# Mutating a nanobody against a DHH family phosphoesterase

The target is a DHH family phosphoesterase from Citrobacter.

Target sequence: MIYVIGHLNPDSDAICTAMMTARWLTLRGQEAVAFRTGEANRETQFIFAQAGLPIPERLSVPLTDRDVWLVDFTEPVQGPDSLAQSNVVGIIDHHRLGGLITRLPPEVWVKPVGSSATLLWQLMTDAIRKQLSPAEATLLLG

Starting nanobody, numbered sequentially along the chain: DVQLQASGGGSVQAGGSLRLSCVASQNIFSSYLSGWYRQVPGSQRERVALIYYMYTYYAGSVEGRFTISRDNAKNSIYLQMNNLKPEDSAVYYCRATSPDSYWGQGTQVTVSS

Every structure and binding outcome here is computed, and none comes from measurement.

## Trial 1

The binder's Tyr32, in CDR1, rests against target Phe35 and Glu57. If the binder carried Tyr32Gly, would its predicted binding get stronger?

Yes, and this variant becomes the incumbent, the best design so far. Gly32 makes no steady contact, but binder Ser98 gains a hydrogen bond to target Glu57. Removing the ring may give CDR3 room to settle.

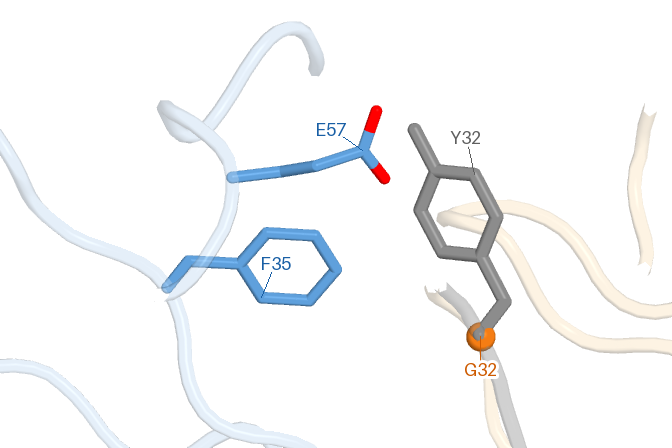
Tyr32Gly beside target Phe35 and Glu57, with the old side chain gray, the new one orange and target residues blue. Here and below, any dashes link polar atoms that lie close in one sampled model; the text goes by what most predictions agree on, which may be fewer bonds.

## Trial 2

Binder Met54 (CDR2) packs against target Leu53 and Pro54, and Ser98 (CDR3) hydrogen-bonds to Glu57. Does Met54Thr + Ser98His reduce predicted binding?

No, it holds, and the incumbent stays. Thr54 only grazes Leu53, while His98 keeps the bond to Glu57 and adds packing there. The changes may be minor or may cancel.

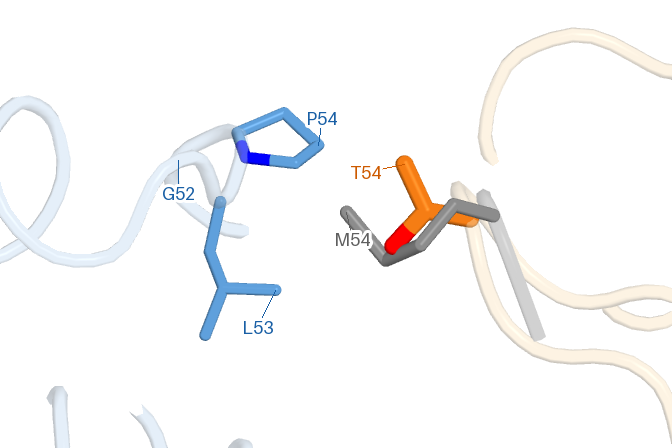
Met54Thr near target Leu53 and Pro54.

## Trial 3

Binder Ser31 (CDR1) hydrogen-bonds to target Glu57. In CDR2, Tyr53 contacts Met19, Pro54 and the Glu57 backbone, and Tyr55 contacts Arg23 and Glu136. How should Ser31Lys + Tyr53Ile + Tyr55Glu rank against the incumbent in predicted binding?

Far below it, with no reliable pose. Losing both rings and placing a negative charge near Glu136 could each contribute.

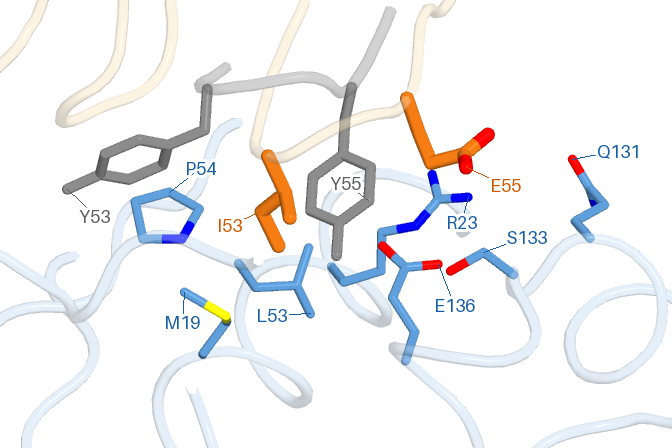
Tyr55Glu and Tyr53Ile near target Met19, Arg23, Pro54 and Glu136.

## Trial 4

Binder Tyr52 (CDR2) touches target Met19 and Val33 and hydrogen-bonds to the Ala34 backbone. What does Tyr52Val do to predicted binding?

It leaves it about unchanged and is not kept. Val52 still touches Val33, while binder Tyr53 takes over the Ala34 bond and adds packing against Val33 and Pro56. That probably offsets the losses, which include binder Ser31's contacts with Glu57.

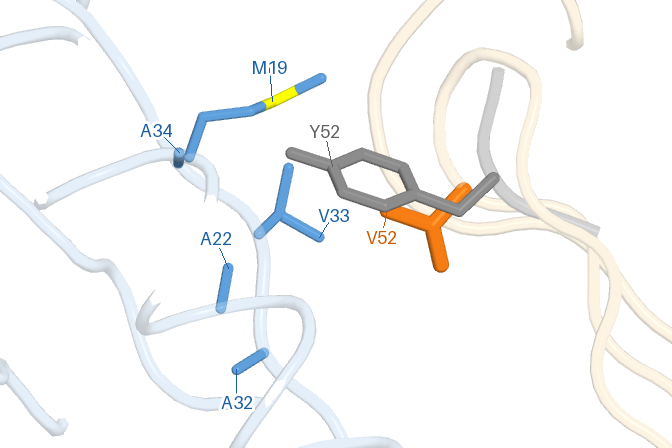
Tyr52Val near target Met19, Val33 and Ala34.

## Trial 5

Binder Tyr55 lies against target Arg23 and hydrogen-bonds to Glu136. Tyr57, also in CDR2, bonds to Arg23 and covers Thr26 and Leu27. Would Tyr55Phe + Tyr57Glu strengthen predicted binding?

No, it would weaken greatly, leaving no dependable pose. Glutamate could pair with Arg23, but is probably a poor replacement for a ring over Thr26 and Leu27. Position 55 also loses its hydroxyl, so the cause is uncertain.

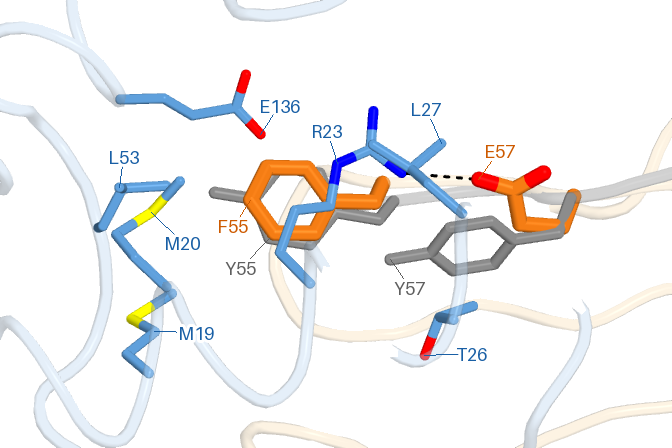
Tyr55Phe and Tyr57Glu near target Arg23, Thr26, Leu27 and Glu136.

## Trial 6

Binder Leu33 (CDR1) touches target Met1, Glu31 and Val33. Tyr52 and Tyr53 together cover Met19, Val33 and Pro54 and bond to the target's backbone. Does Leu33Phe + Tyr52Arg + Tyr53His reduce predicted binding?

Yes, sharply, and the binder cannot be placed with confidence. Crowding at 33 or added polarity over a largely nonpolar patch could be responsible.

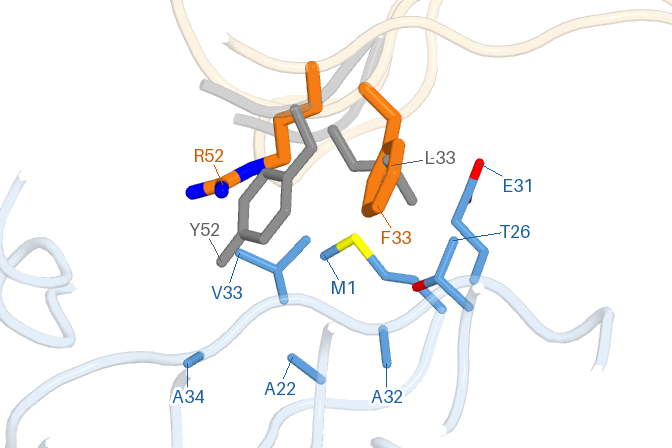
Leu33Phe and Tyr52Arg near target Met1, Glu31, Val33 and Ala34.

## Trial 7

Binder Tyr53 packs against target Met19 and Pro54 and hydrogen-bonds to the Glu57 backbone. Where should Tyr53Arg rank in predicted binding?

Far below the incumbent, without a trustworthy pose. This single mutation suggests that a flexible, charged side chain cannot replace the ring in this nonpolar spot, even with acidic Glu57 nearby.

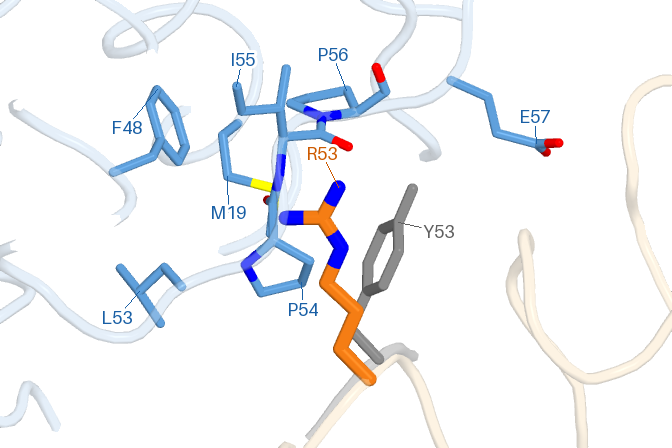
Tyr53Arg, overlaid on the incumbent's pose, near target Met19, Pro54 and Glu57.

## Trial 8

Binder Tyr52 contacts target Met19, Val33 and Ala34, Tyr55 contacts Arg23 and Glu136, and Ser98 bonds to Glu57. What does Tyr52Val + Tyr55Phe + Ser98His do to predicted binding?

It enhances it, giving a new incumbent. Val52 keeps Val33, and binder Tyr53 again spreads to Val33, Ala34 and Pro56. Phe55 loses the hydrogen bond but packs against Met19, Arg23, Leu53 and Glu136. His98 now bonds to target Tyr3 and packs against Tyr3, Phe35 and Val61.

Tyr52Val alone was neutral, so the gain may depend on the combination. Phe55 is evidently tolerated, which points to Tyr57Glu in trial 5.

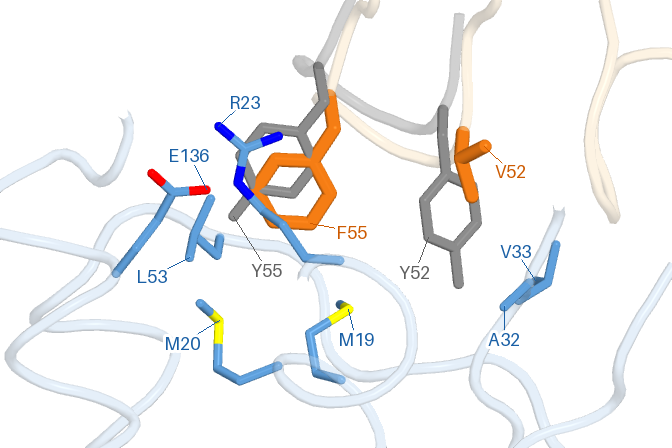
Tyr55Phe and Tyr52Val near target Met19, Arg23, Val33 and Glu136.

## Trial 9

Binder Gly32 just brushes target Val33 and Phe35, and Val52 sits against Val33. If the binder carried Gly32Met + Val52Met, would predicted binding get stronger?

No, it would fall steeply, with no convincing pose. The longer side chains may take space that neighboring binder residues now use, though their effects cannot be separated.

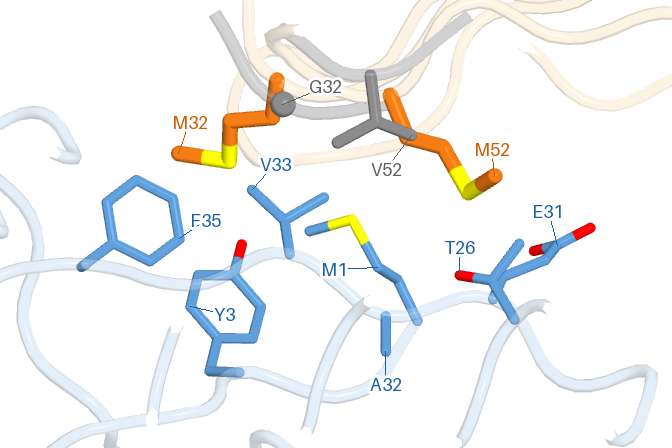
Gly32Met and Val52Met near target Val33 and Phe35.

## Trial 10

Binder Met54 touches target Pro54, and Phe55 lies against Met19, Arg23, Leu53 and Glu136. Does Met54Thr + Phe55Tyr reduce predicted binding?

No, it increases it, and both mutations enter the incumbent. Thr54 keeps the Pro54 contact. Tyr55 packs against Arg23 and Glu136 and restores the hydrogen bond to Glu136. That bond is a plausible reason, but neither mutation is tested alone.

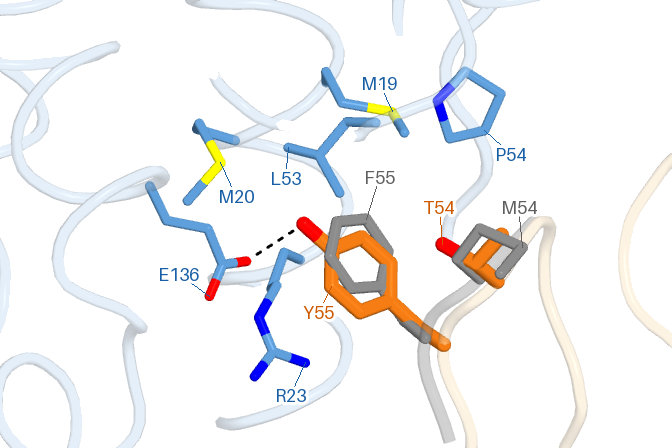
Phe55Tyr and Met54Thr near target Arg23, Pro54 and Glu136.

## Trial 11

Binder Val52 rests against target Val33. How should Val52Asp rank against the incumbent in predicted binding?

Far below it. Asp52 hardly reaches Val33, and a new backbone hydrogen bond from binder Pro99 to target Tyr3 does not compensate. A carboxylate beside a nonpolar surface probably sheds water without gaining a partner.

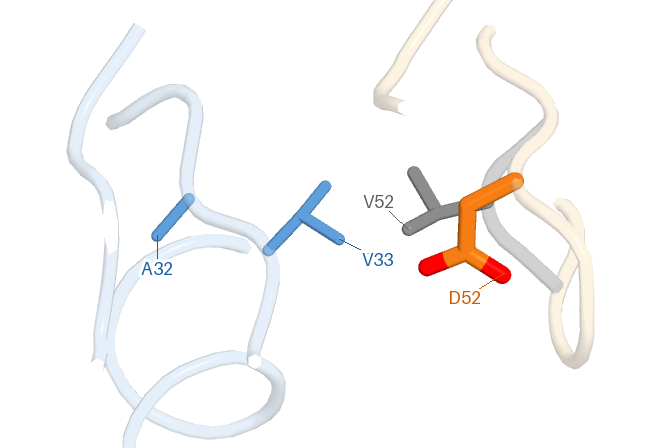
Val52Asp near target Ala32 and Val33.

## Trial 12

Binder Thr97, in CDR3, touches target Met1. What does Thr97Val do to predicted binding?

It impairs it. Val97 still touches Met1 and binder Pro99 gains Val61, but His98 loses its contacts with target Tyr3 and Phe35. Valine is similar in shape to threonine, so the missing hydroxyl may have helped position the loop.

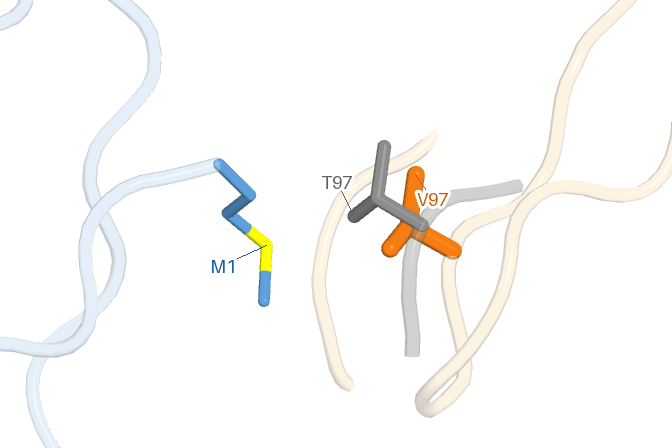
Thr97Val beside target Met1.

## Trial 13

Binder Tyr53 now packs against target Met19, Val33, Pro54 and Pro56 and hydrogen-bonds to the backbones of Ala34 and Glu57. Would Tyr53Trp strengthen predicted binding?

No, it would weaken greatly. Trp53 touches Met19, Leu53 and Pro54 but loses the backbone bonds, and binder His98 lets go of Tyr3 and Val61. The site seems to need tyrosine's shape and hydroxyl as well as an aromatic ring.

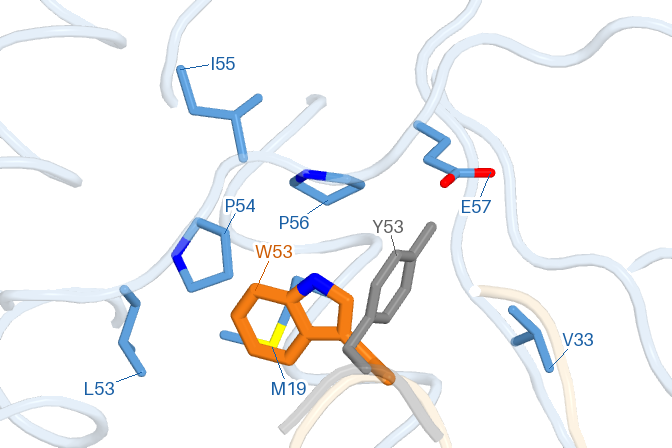
Tyr53Trp near target Met19, Val33, Leu53 and Pro54.

## Trial 14

Binder Tyr53 bridges the target's Ala34 and Glu57 backbones, and Thr97 touches Met1. Does Tyr53Arg + Thr97Asn reduce predicted binding?

Yes, severely, and no credible pose emerges. Tyr53Arg did as much alone in trial 7, so it probably suffices here, leaving the effect of Asn97 unknown.

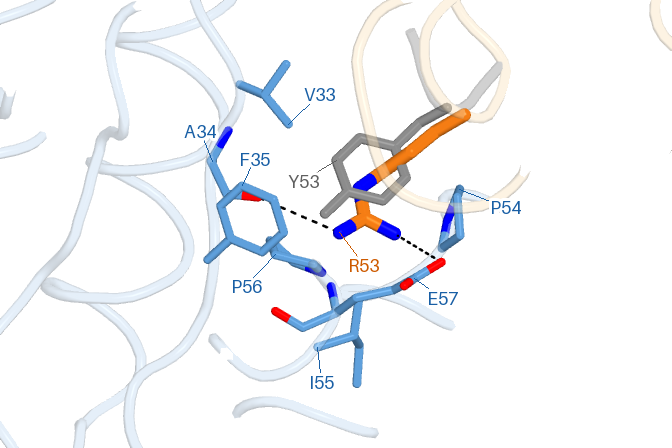
Tyr53Arg near target Val33, Ala34, Pro54 and Glu57.

## Trial 15

Binder Ser31 hydrogen-bonds to target Glu57, and Tyr55 lies against Arg23 and bonds to Glu136. Where should Ser31Trp + Tyr55Pro rank in predicted binding?

Far below the incumbent, with the pose uncertain. Proline removes the aromatic ring and may distort CDR2, while tryptophan may crowd Glu57. Either could explain the drop.

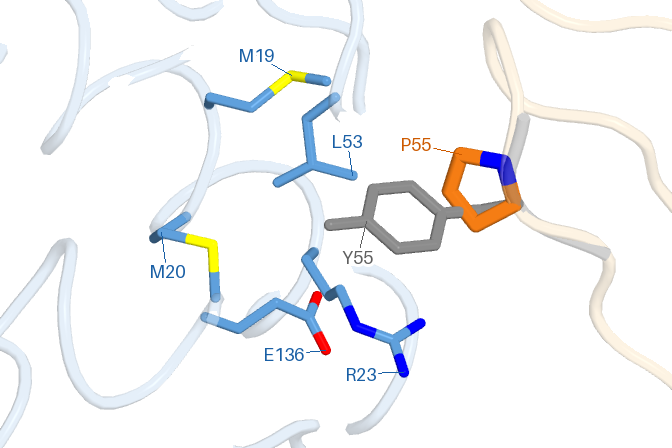
Tyr55Pro, overlaid on the incumbent's pose, near target Arg23 and Glu136.

## Trial 16

Binder Gly32 skims target Val33, Phe35 and Glu57, Thr54 touches Pro54, and the Pro99 backbone (CDR3) bonds to Arg66. What does Gly32Trp + Thr54Met + Pro99Tyr do to predicted binding?

It impairs it greatly. Trp32 finds no steady contact, and Met54 keeps Pro54. Tyr99 adds packing against Tyr3, Val61 and Arg66 and bonds to Ser60. Binder His98, however, trades its side-chain hold on Tyr3 for a backbone bond and a bond to Glu57. The extra contacts may come at the cost of a displaced CDR3.

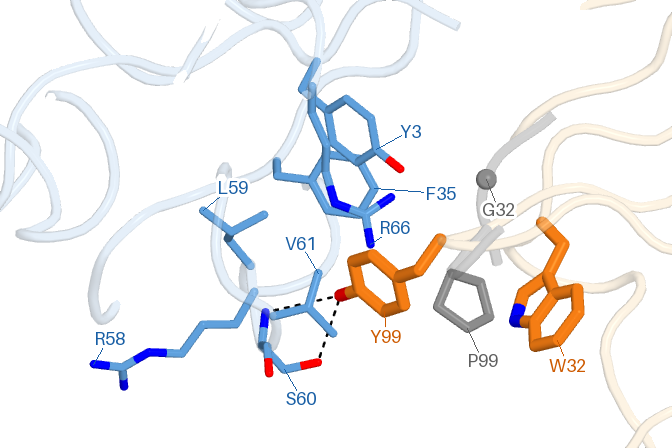
Pro99Tyr and Gly32Trp near target Tyr3, Phe35, Ser60, Val61 and Arg66.

## Trial 17

Binder Gly32 lightly touches target Val33, Phe35 and Glu57, and Pro99 bonds through its backbone to Arg66. Would Gly32Tyr + Pro99Asn make predicted binding stronger?

No, much weaker. Tyr32 regains Phe35 and Glu57, and Asn99 keeps the Arg66 bond and touches Val61. But binder His98 loses Tyr3, and framework Arg47 loses its salt bridge to target Glu31. Bulk at 32 fits the lesson of trial 1, though losing proline's rigidity may also matter.

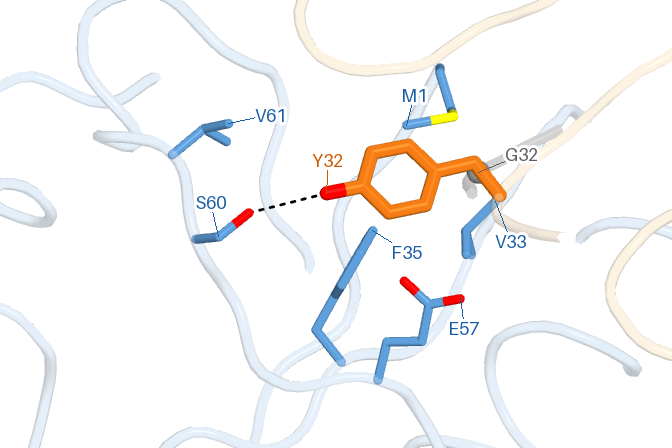
Gly32Tyr near target Phe35 and Glu57.

## What this target wants

The best design comes from trial 10 and carries Tyr32Gly + Tyr52Val + Met54Thr + Ser98His. It has a confidently modelled interface and is predicted to bind far better than the starting nanobody.

Final sequence: DVQLQASGGGSVQAGGSLRLSCVASQNIFSSGLSGWYRQVPGSQRERVALIVYTYTYYAGSVEGRFTISRDNAKNSIYLQMNNLKPEDSAVYYCRATHPDSYWGQGTQVTVSS

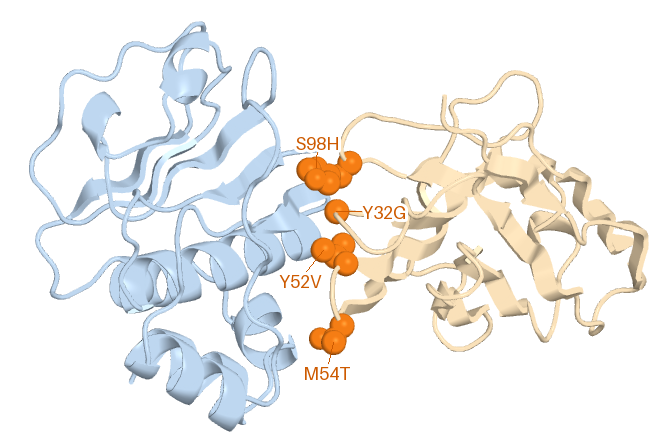
The final complex, with the target pale blue, the binder pale orange and side chains that differ from the start as orange spheres.

The predictions favor an interface built on CDR2 tyrosines. Binder Tyr53 is the clearest requirement, combining nonpolar packing with bonds to the target's Ala34 and Glu57 backbones. Position 55 suits an aromatic ring against Arg23, probably best with a hydroxyl for Glu136, and Tyr57 covers Thr26 and Leu27. Valine or tyrosine at 52 can meet target Val33, while 54 accepts threonine or methionine.

Elsewhere in the binder, they favor glycine at 32 and a Thr97, His98, Pro99 stretch that holds the histidine against target Tyr3, Phe35 and Val61. Binder Tyr37, Arg47 and Arg95 engage target Glu31, and Asp100 pairs with Arg66, though these positions are never varied.

The predictions argue against charge at binder positions 52 and 53, tryptophan at 53 and valine at 97. With less certainty, they also disfavor bulk at 32, loss of the ring at 55 or 57, and replacement of Pro99.